Minibinder variants against a DUF2267 domain-containing protein

A loop tryptophan marks the binding site on this DUF2267 domain-containing protein, beside a largely nonpolar helical surface. The binder is a helical miniprotein of 78 residues. Every structure and binding effect here is computed, not measured.

Target sequence: MPMPQEYQRASIIYDQILTDLCDELHLATRNQTYTLLQSVLLAFRRRLTAPQVLQFASLLPPIARAIFVKDWDEREYLPDFGSEGDLIEEIKDVRRAHNFADGHAIKGVTHVLRHHMDEAKLDAALAEISDDAVAYWQNEQA

Starting binder: SAEYAAARAEFDRLVNDPELKAKDLVTRALEILSRGVKLGEELAAEPDEDESDEEKEQRLLDFLAFFQMYMDAWLASQ

Predicted structure:
């Protein structure tokens, strides 16, 4: 069976994402960058129902998709987004000793990920979830 | 390939798991995918000390690609 085309370039795309995140968020190491990506994706995933998680995962590049779905537990569901400050604290708590998230974490990660996604499909999926989901992925241009 | 065989074996095991069969289709599918990813990472992390990081990442990607193909075929049959 031929491998899906998206997996043939998955390592290259993932390395590009990490490089862009390091530049965008001024991170020093690949491990810091991975942890930040994971925690921002996890905080968003917790606000989604199982159907929404499965649908949203299909929009992500392969390695980011794997990070997004890893260790999913149906009991994690927490639909209330809360304030941005609440979300940043939740993000910082993921592997806290290794997580260097600050107030720019969500906008930085979602900005970089958008460059590697079909934005029309992303925006449509976000609109079907909630206004808060749209806000979570809102472009940094203010 | 070894990644193909591993992905197929794990997918077949998960599809036949009685605890997962008790769940609705979407929850079951997501849980199968989640457990498949976890196994793929474990397999990529353990084995050959002589592998580069790029080679380990490619084995993970091969596992995930085959696992996704089995998942898609199974969902289509439901």
């Amino acid at each position: 069976m031929p491998m899906p085309q998206e997996y043939q370039r998955a390592s290259i795309i993932y390395d590009q994402i990490l490089t862009d995140l390091c530049d965008e968020l001024h991170l020093a190491t690949r491990n810091q960058t991975y942890t930040l990506l994971q925690s921002v994706l996890l905080a968003f995933r917790r606000r989604l129902t199982a159907p929404q998680v499965l649908q949203f995962a299909s929009l992500l590049p392969p390695i980011a998709r794997a990070i997004f779905v890893k260790d999913w537990d149906e009991r994690e569901y927490l639909p209330d987004f809360g304030s941005e400050g609440d979300l940043i604290e939740e993000i910082k708590d993921v592997r806290r000793a290794h997580n260097f998230a600050d107030g720019h974490a969500i906008k930085g990660v979602t900005h970089v990920l958008r460059h590697h996604m079909d934005e029309a499909k992303l925006d449509a999926a976000l609109a079907e979830i909630s206004d808060d989901a749209v806000a979570y992925w809102q472009n940094e241009q203010a | 390939s070894a990644e193909y065989a591993a992905a197929r074996a794990e997918f077949d095991r998960l599809v036949n798991d009685p605890e997962l069969k008790a769940k609705d289709l979407v929850t079951r599918a997501l849980e199968i995918l989640s457990r498949g990813v976890k196994l793929g990472e474990e397999l990529a992390a353990e084995p050959d000390e002589d592998e580069s990081d790029e080679e380990k990442e490619q084995r993970l990607l091969d596992f995930l690609a085959f696992f996704q193909m089995y998942m898609d075929a199974w969902l289509a049959s439901q």

At the start, binder helix 3 runs from target A50 and P51 to the stretch from V69 to the tryptophan, W72. Binder helix 4 covers target M3, Y7, A10, S11 and I63. The starting binder serves as the first running best.

1. V to P at position 26, early in helix 3, where valine rests on target A50 and P51. Predicted effect on affinity: strongly beneficial. Proline keeps both partners, and binder L30 adds a contact with target V69. Proline often suits the first turn of a helix, so it may stiffen the backbone while still offering a nonpolar surface. The mutation is carried forward.

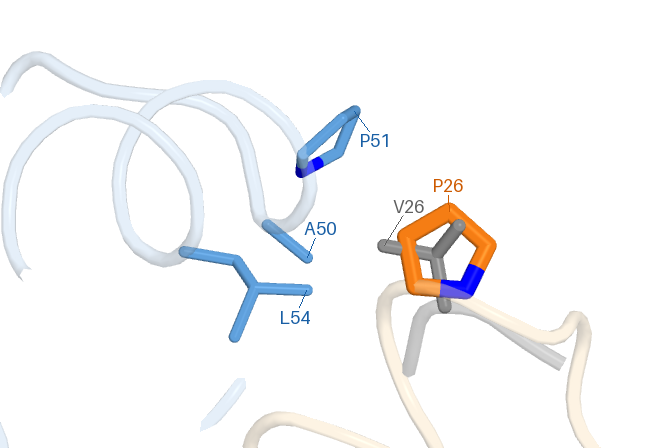
V to P at position 26, with the old side chain in gray, the new one in orange, and target A50, P51 and L54 in blue. Throughout, dashed lines are the polar contacts of just the one model drawn; the text counts only contacts that most of the models share.

2. S to L at position 34, V to L at 37 and E to Q at 41, all in helix 3. Serine hydrogen-bonds to the target backbone at V69, D71 and W72, valine touches target A66 and V69, and glutamate pairs with target K70. In this variant, the modelled interaction is greatly weakened. The binder shifts, both leucines meet target W72, and glutamine bonds to the loop backbone. Losing the serine's bonds and the salt bridge is a plausible cause.

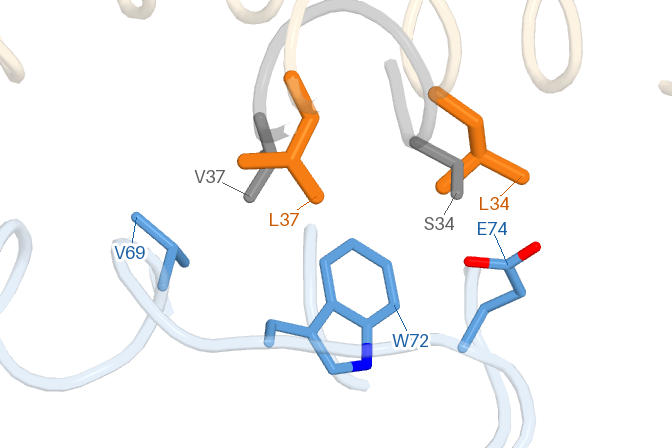
S to L at position 34 and V to L at 37 near target V69, W72 and E74, with the old binder overlaid on the new pose.

3. L to I at position 30, E to R at 41 and L to E at 64. Binder L30 sits among target A50, V53, V69 and W72, the glutamate pairs with target K70, and binder L64 touches target Y7 from helix 4. Flagging this variant as probably far looser than the running best, by prediction. The pose moves, isoleucine leaves both target valines, and arginine only grazes target D71. A new salt bridge from binder E64 to target R65 apparently cannot compensate.

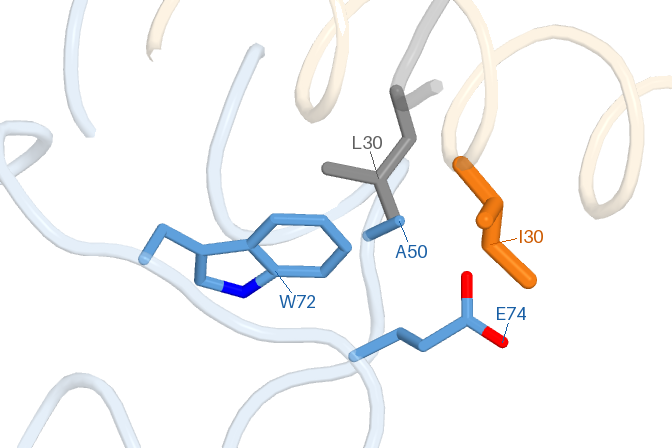
L to I at position 30 near target A50, W72 and E74, with the old binder overlaid on the new pose.

4. L to F at position 33, L to A at 64 and A to L at 65. Position 33 touches target V69, 64 touches target Y7, and 65 meets target M3 and Y7. Our model estimates that these mutations sharply diminish binding. Phenylalanine additionally reaches target R65 and A66, the new leucine meets target Y7 and A10, and the new alanine has no lasting contact. The redistributed bulk may spoil the fit between the helices and the target.

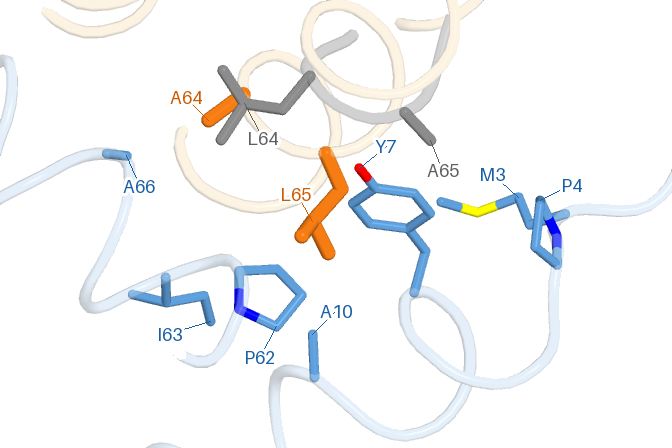
A to L at position 65 and L to A at 64, with target M3, Y7, A10, I63 and A66.

5. K to F at position 23, E to D at 31 and L to V at 33. The lysine, in a loop, forms a salt bridge with target E74, the glutamate brushes target W72, and the leucine touches target V69. If I had to sum up the prediction briefly, it would be much worse. The binder cannot be placed with confidence, so there are no new contacts to explain the result.

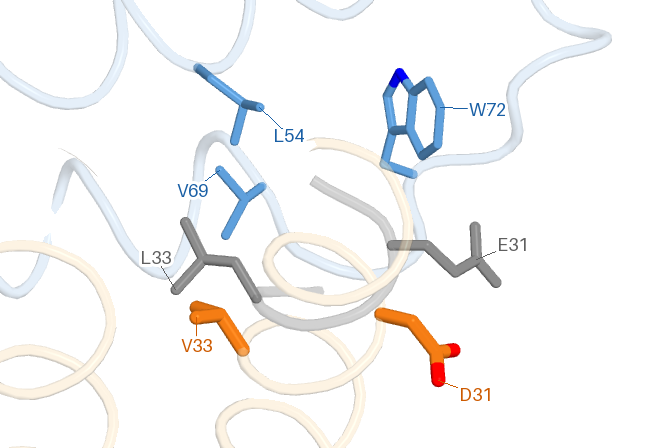
L to V at position 33 and E to D at 31, with target L54, V69 and W72.

6. E to L at position 31 and L to I at 61. The glutamate hardly reaches target W72, while the helix 4 leucine lies against target A10, S11 and I63. If these mutations are made, binding is expected to be better. Binder L31 now settles against target W72, and isoleucine adds target Y7 to the old partners. More nonpolar cover on these aromatic rings is a likely reason, though neither mutation is tested alone. Both are carried forward.

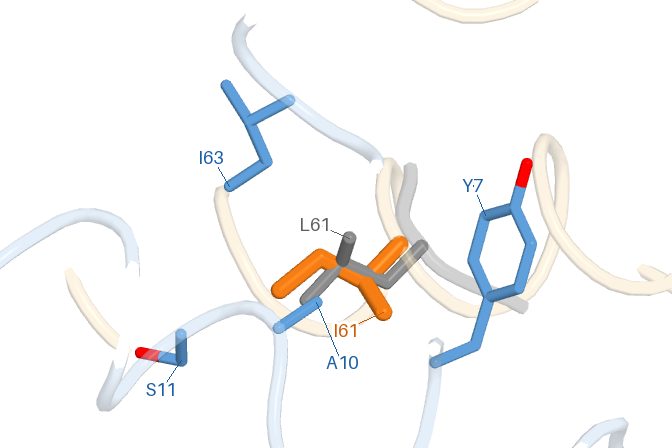
L to I at position 61, with target Y7, A10, S11 and I63.

7. T to I at position 27, L to Y at 30 and V to I at 37. Along helix 3, threonine touches target W72 and E74, leucine sits among target A50, V53, V69 and W72, and valine meets target A66. Predicted effect on affinity: strongly detrimental. Position 27 leaves the tryptophan and tyrosine loses target A50, although position 37 gains target V69 and K70. Tyrosine may be too large and polar for the leucine's place.

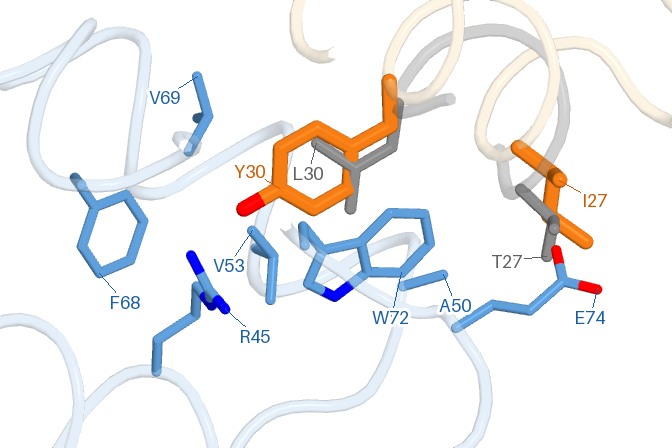
L to Y at position 30 and T to I at 27, with target A50, V53, V69, W72 and E74.

8. P to F at position 26 and I to S at 61. Proline rests on target A50 and P51, and isoleucine on target Y7, A10, S11 and I63. In this variant, the computed interaction is much weaker. Phenylalanine adds target L54, while serine trades all the isoleucine's packing for a hydrogen bond to the backbone of target Y7. Lost nonpolar contact and lost proline rigidity could both contribute.

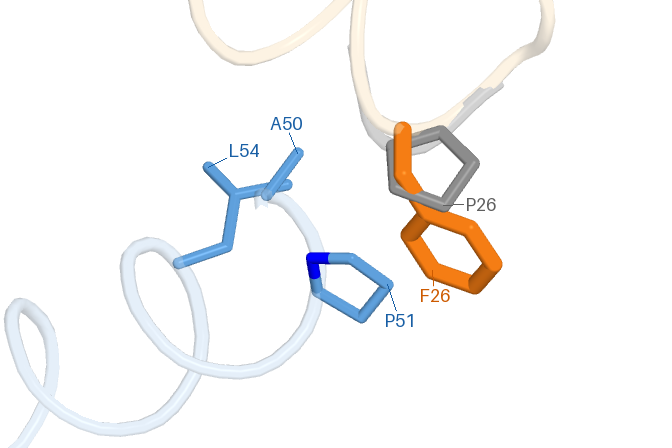
P to F at position 26, with target A50, P51 and L54.

9. E to I at position 57, L to P at 64 and A to G at 65, all in helix 4. Glutamate bonds to target S11 and R30 near the like-charged D15, leucine touches target Y7, and alanine meets target M3 and Y7. Flagging this set as predicted to be far looser than the running best. The binder moves and all three positions largely disengage. Adjacent proline and glycine in mid-helix probably destabilize helix 4.

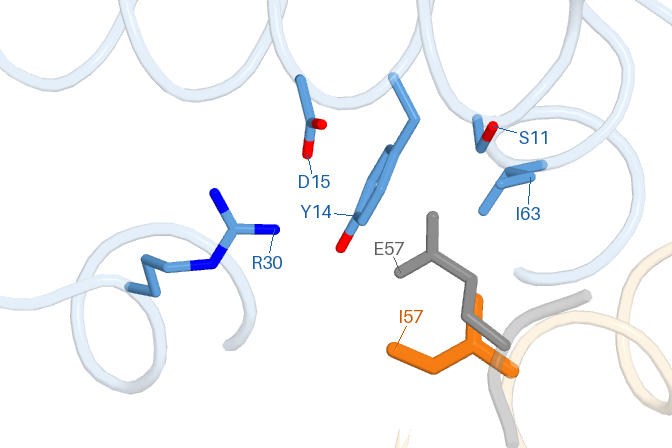
E to I at position 57, with target S11, Y14, D15, R30 and I63.

10. A to S at position 29, where alanine touches target L54 from helix 3. Our model estimates that binding is essentially unchanged. Serine keeps the same contact, suggesting room for a hydroxyl but no benefit from it. The running best retains alanine.

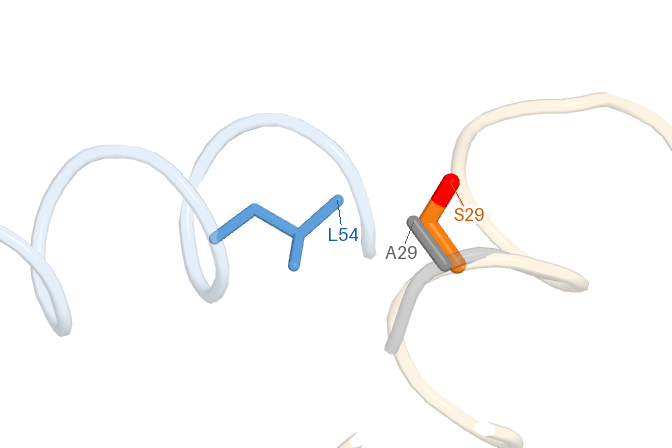
A to S at position 29, with target L54.

11. K to R at position 38 and L to S at 64. In the running best, lysine only grazes target D71, and leucine lies against target Y7. In a word, the prediction is worse. Arginine forms a salt bridge with target D71 but also approaches the positive target K70, and serine scarcely reaches the tyrosine. Repulsion, lost packing or both may outweigh the new bridge.

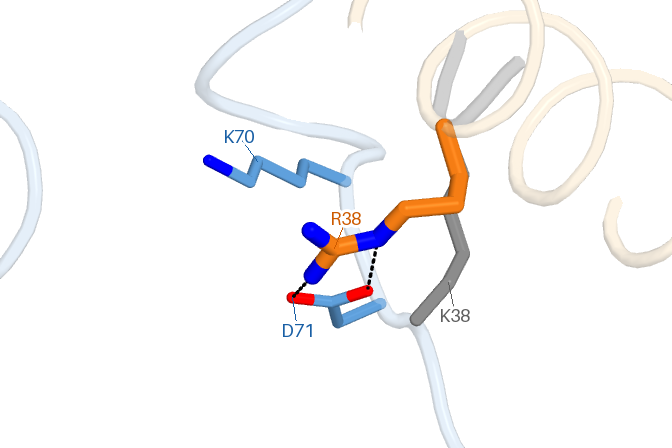
K to R at position 38, with target K70 and D71.

12. L to V at position 30, V to K at 37 and E to Q at 57. Leucine contacts target A50, V53, V69 and W72, valine touches target A66, and glutamate bonds to target S11 and R30. If these mutations are made, binding is expected to be far poorer. In a shifted pose, binder V30 has no stable partner and lysine bonds to the backbone of target W72. Glutamine keeps target S11 and meets target Y14, but loses the salt bridge. Valine may be too short at position 30.

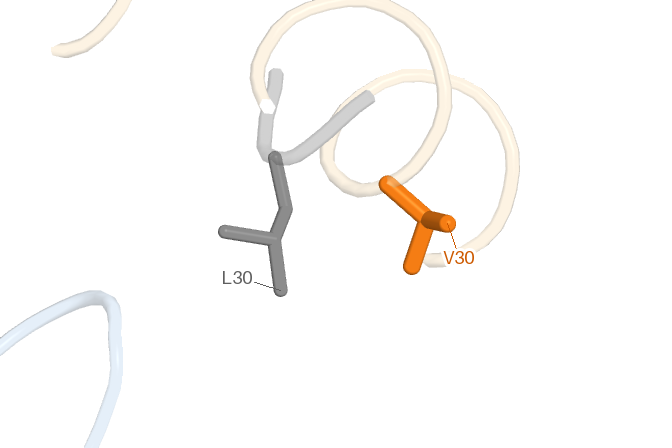
L to V at position 30, with the old binder overlaid on the new pose and no target residue near enough to draw.

13. K to H at position 38 and L to V at 64. Lysine brushes target D71, and leucine touches target Y7. Predicted effect on affinity: detrimental. Histidine stays as peripheral as lysine, while valine leaves the tyrosine and only skims target A66. Binder I61 also loses target Y7, so thinner packing around that ring is a possible cause.

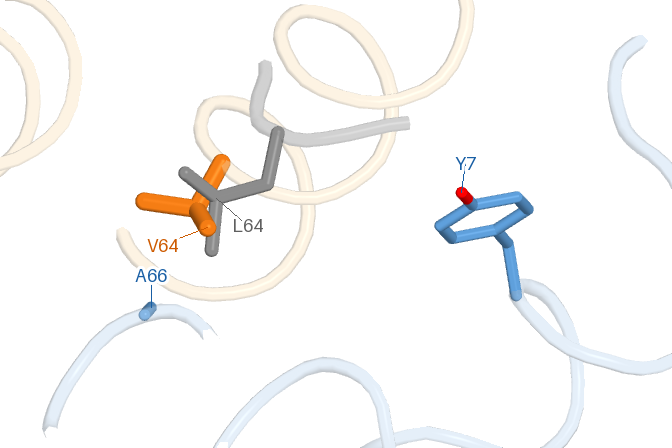
L to V at position 64, with target Y7 and A66.

14. A to V at position 65 and Q to H at 68, in helix 4. Both old residues touch target Y7, and alanine also meets target M3. In this variant, the modelled interaction is weakened. Valine keeps the same partners and histidine adds target R65 and A66. These local contacts do not explain the decline, though farther off binder S34 loses its bond to the backbone of target V69.

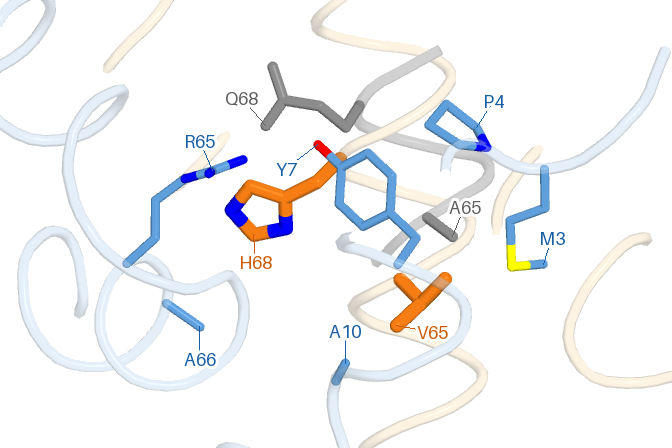
A to V at position 65 and Q to H at 68, with target M3, Y7, R65 and A66.

15. S to F at position 34, where serine bonds to the target backbone at V69, D71 and W72. Flagging this mutation as probably looser than the running best in the model. Phenylalanine leans on target K70 and D71 but has no hydroxyl to replace those bonds. This single mutation suggests that the loop prefers a small hydrogen-bonding partner to nonpolar bulk, consistent with variant 2.

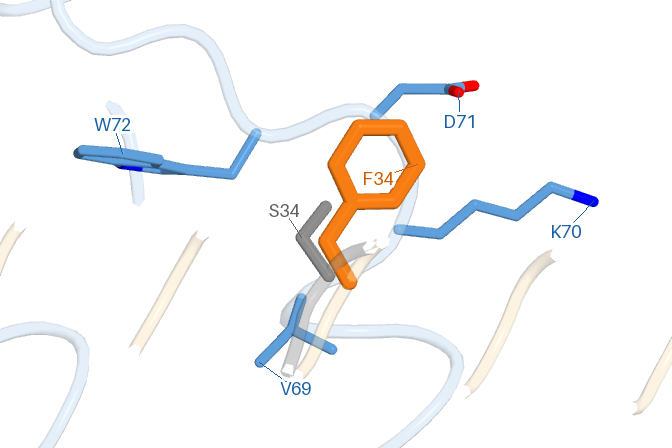
S to F at position 34, with target V69, K70, D71 and W72.

16. P to I at position 26 and I to M at 61. Proline touches target A50 and P51, and isoleucine covers target Y7, A10, S11 and I63. Our model estimates that the pair diminishes binding. Position 26 adds target L54, while methionine exchanges target Y7 and A10 for Y14. Both replacements are nonpolar but more flexible, so shape and rigidity may matter here beyond hydrophobicity.

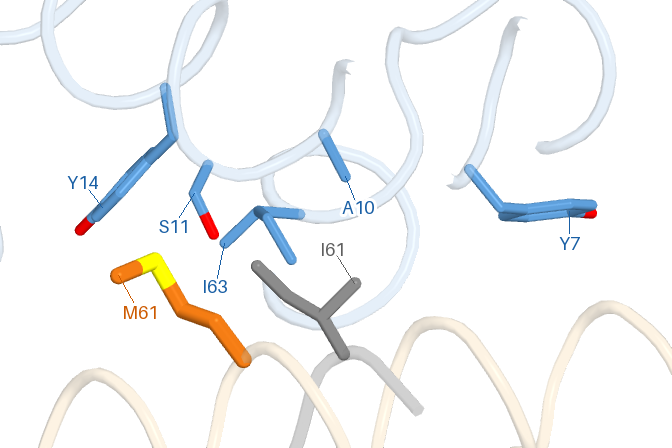
I to M at position 61, with target Y7, A10, S11, Y14 and I63.

17. Y to E at position 4, A to V at 65 and L to M at 75. The helix 1 tyrosine touches target M1, alanine meets target M3 and Y7, and the leucine, late in helix 4, has no regular partner. If these mutations are made, binding is expected to be better. Glutamate makes no lasting contact, valine keeps alanine's partners, and methionine just reaches target L54. The contacts offer no clear reason, and the same valine appears in variant 14, which fares worse, so no single mutation earns the credit. All three are carried forward.

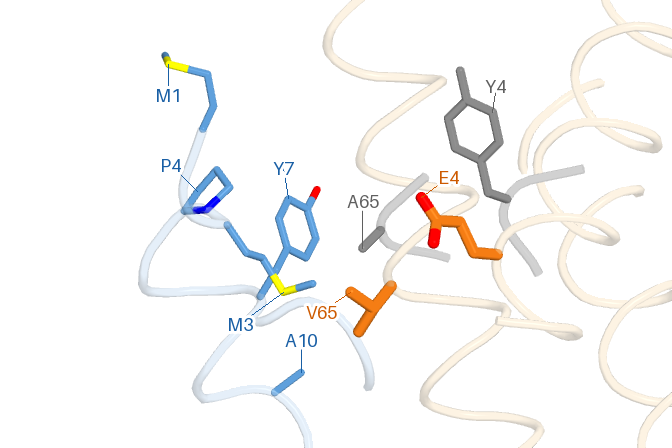
A to V at position 65 and Y to E at 4, with target M1, M3, P4, Y7 and A10.

Variant 17 is the best overall, with a confidently modelled interface and far better predicted binding than the start. It combines Y to E at position 4, V to P at 26, E to L at 31, L to I at 61, A to V at 65 and L to M at 75.

Final binder: SAEEAAARAEFDRLVNDPELKAKDLPTRALLILSRGVKLGEELAAEPDEDESDEEKEQRLIDFLVFFQMYMDAWMASQ

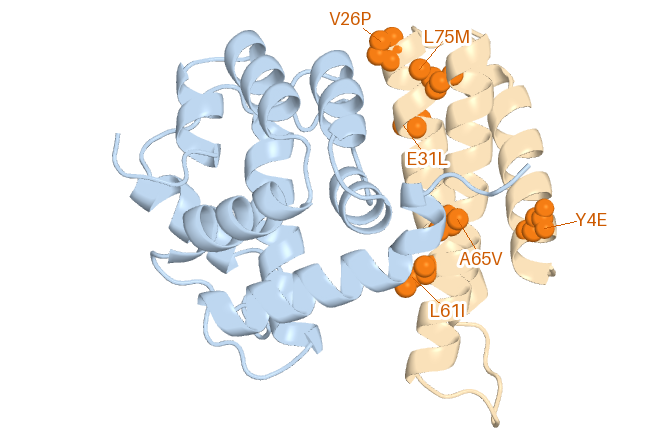
The whole final complex, with the target in pale blue, the binder in pale orange and the side chains that differ from the start as orange spheres.

On binder helix 3, the predictions favor proline at 26 against target A50 and P51, and serine at 34 bonding to the backbone around target W72. Single mutations support both choices. Evidence from combined mutations favors leucines at 30 and 31 against that tryptophan, leucine at 33 on target V69, valine at 37 on target A66, and glutamate at 41 opposite target K70. Position 29 accepts alanine or serine.

On binder helix 4, the predictions favor isoleucine at 61 and leucine at 64, which both finish against target I63, and a compact alanine or valine at 65 over target M3 and Y7. The best design also keeps salt bridges from binder E57 to target R30 and from K23, in a binder loop, to target E74.

The predictions argue against nonpolar bulk at binder position 34 and, less directly, against reshaping the leucines at 30 and 64 or placing proline and glycine in the middle of helix 4. Extra contacts alone are a poor guide, since several variants reach more of the target with a larger side chain and are still predicted to bind less well.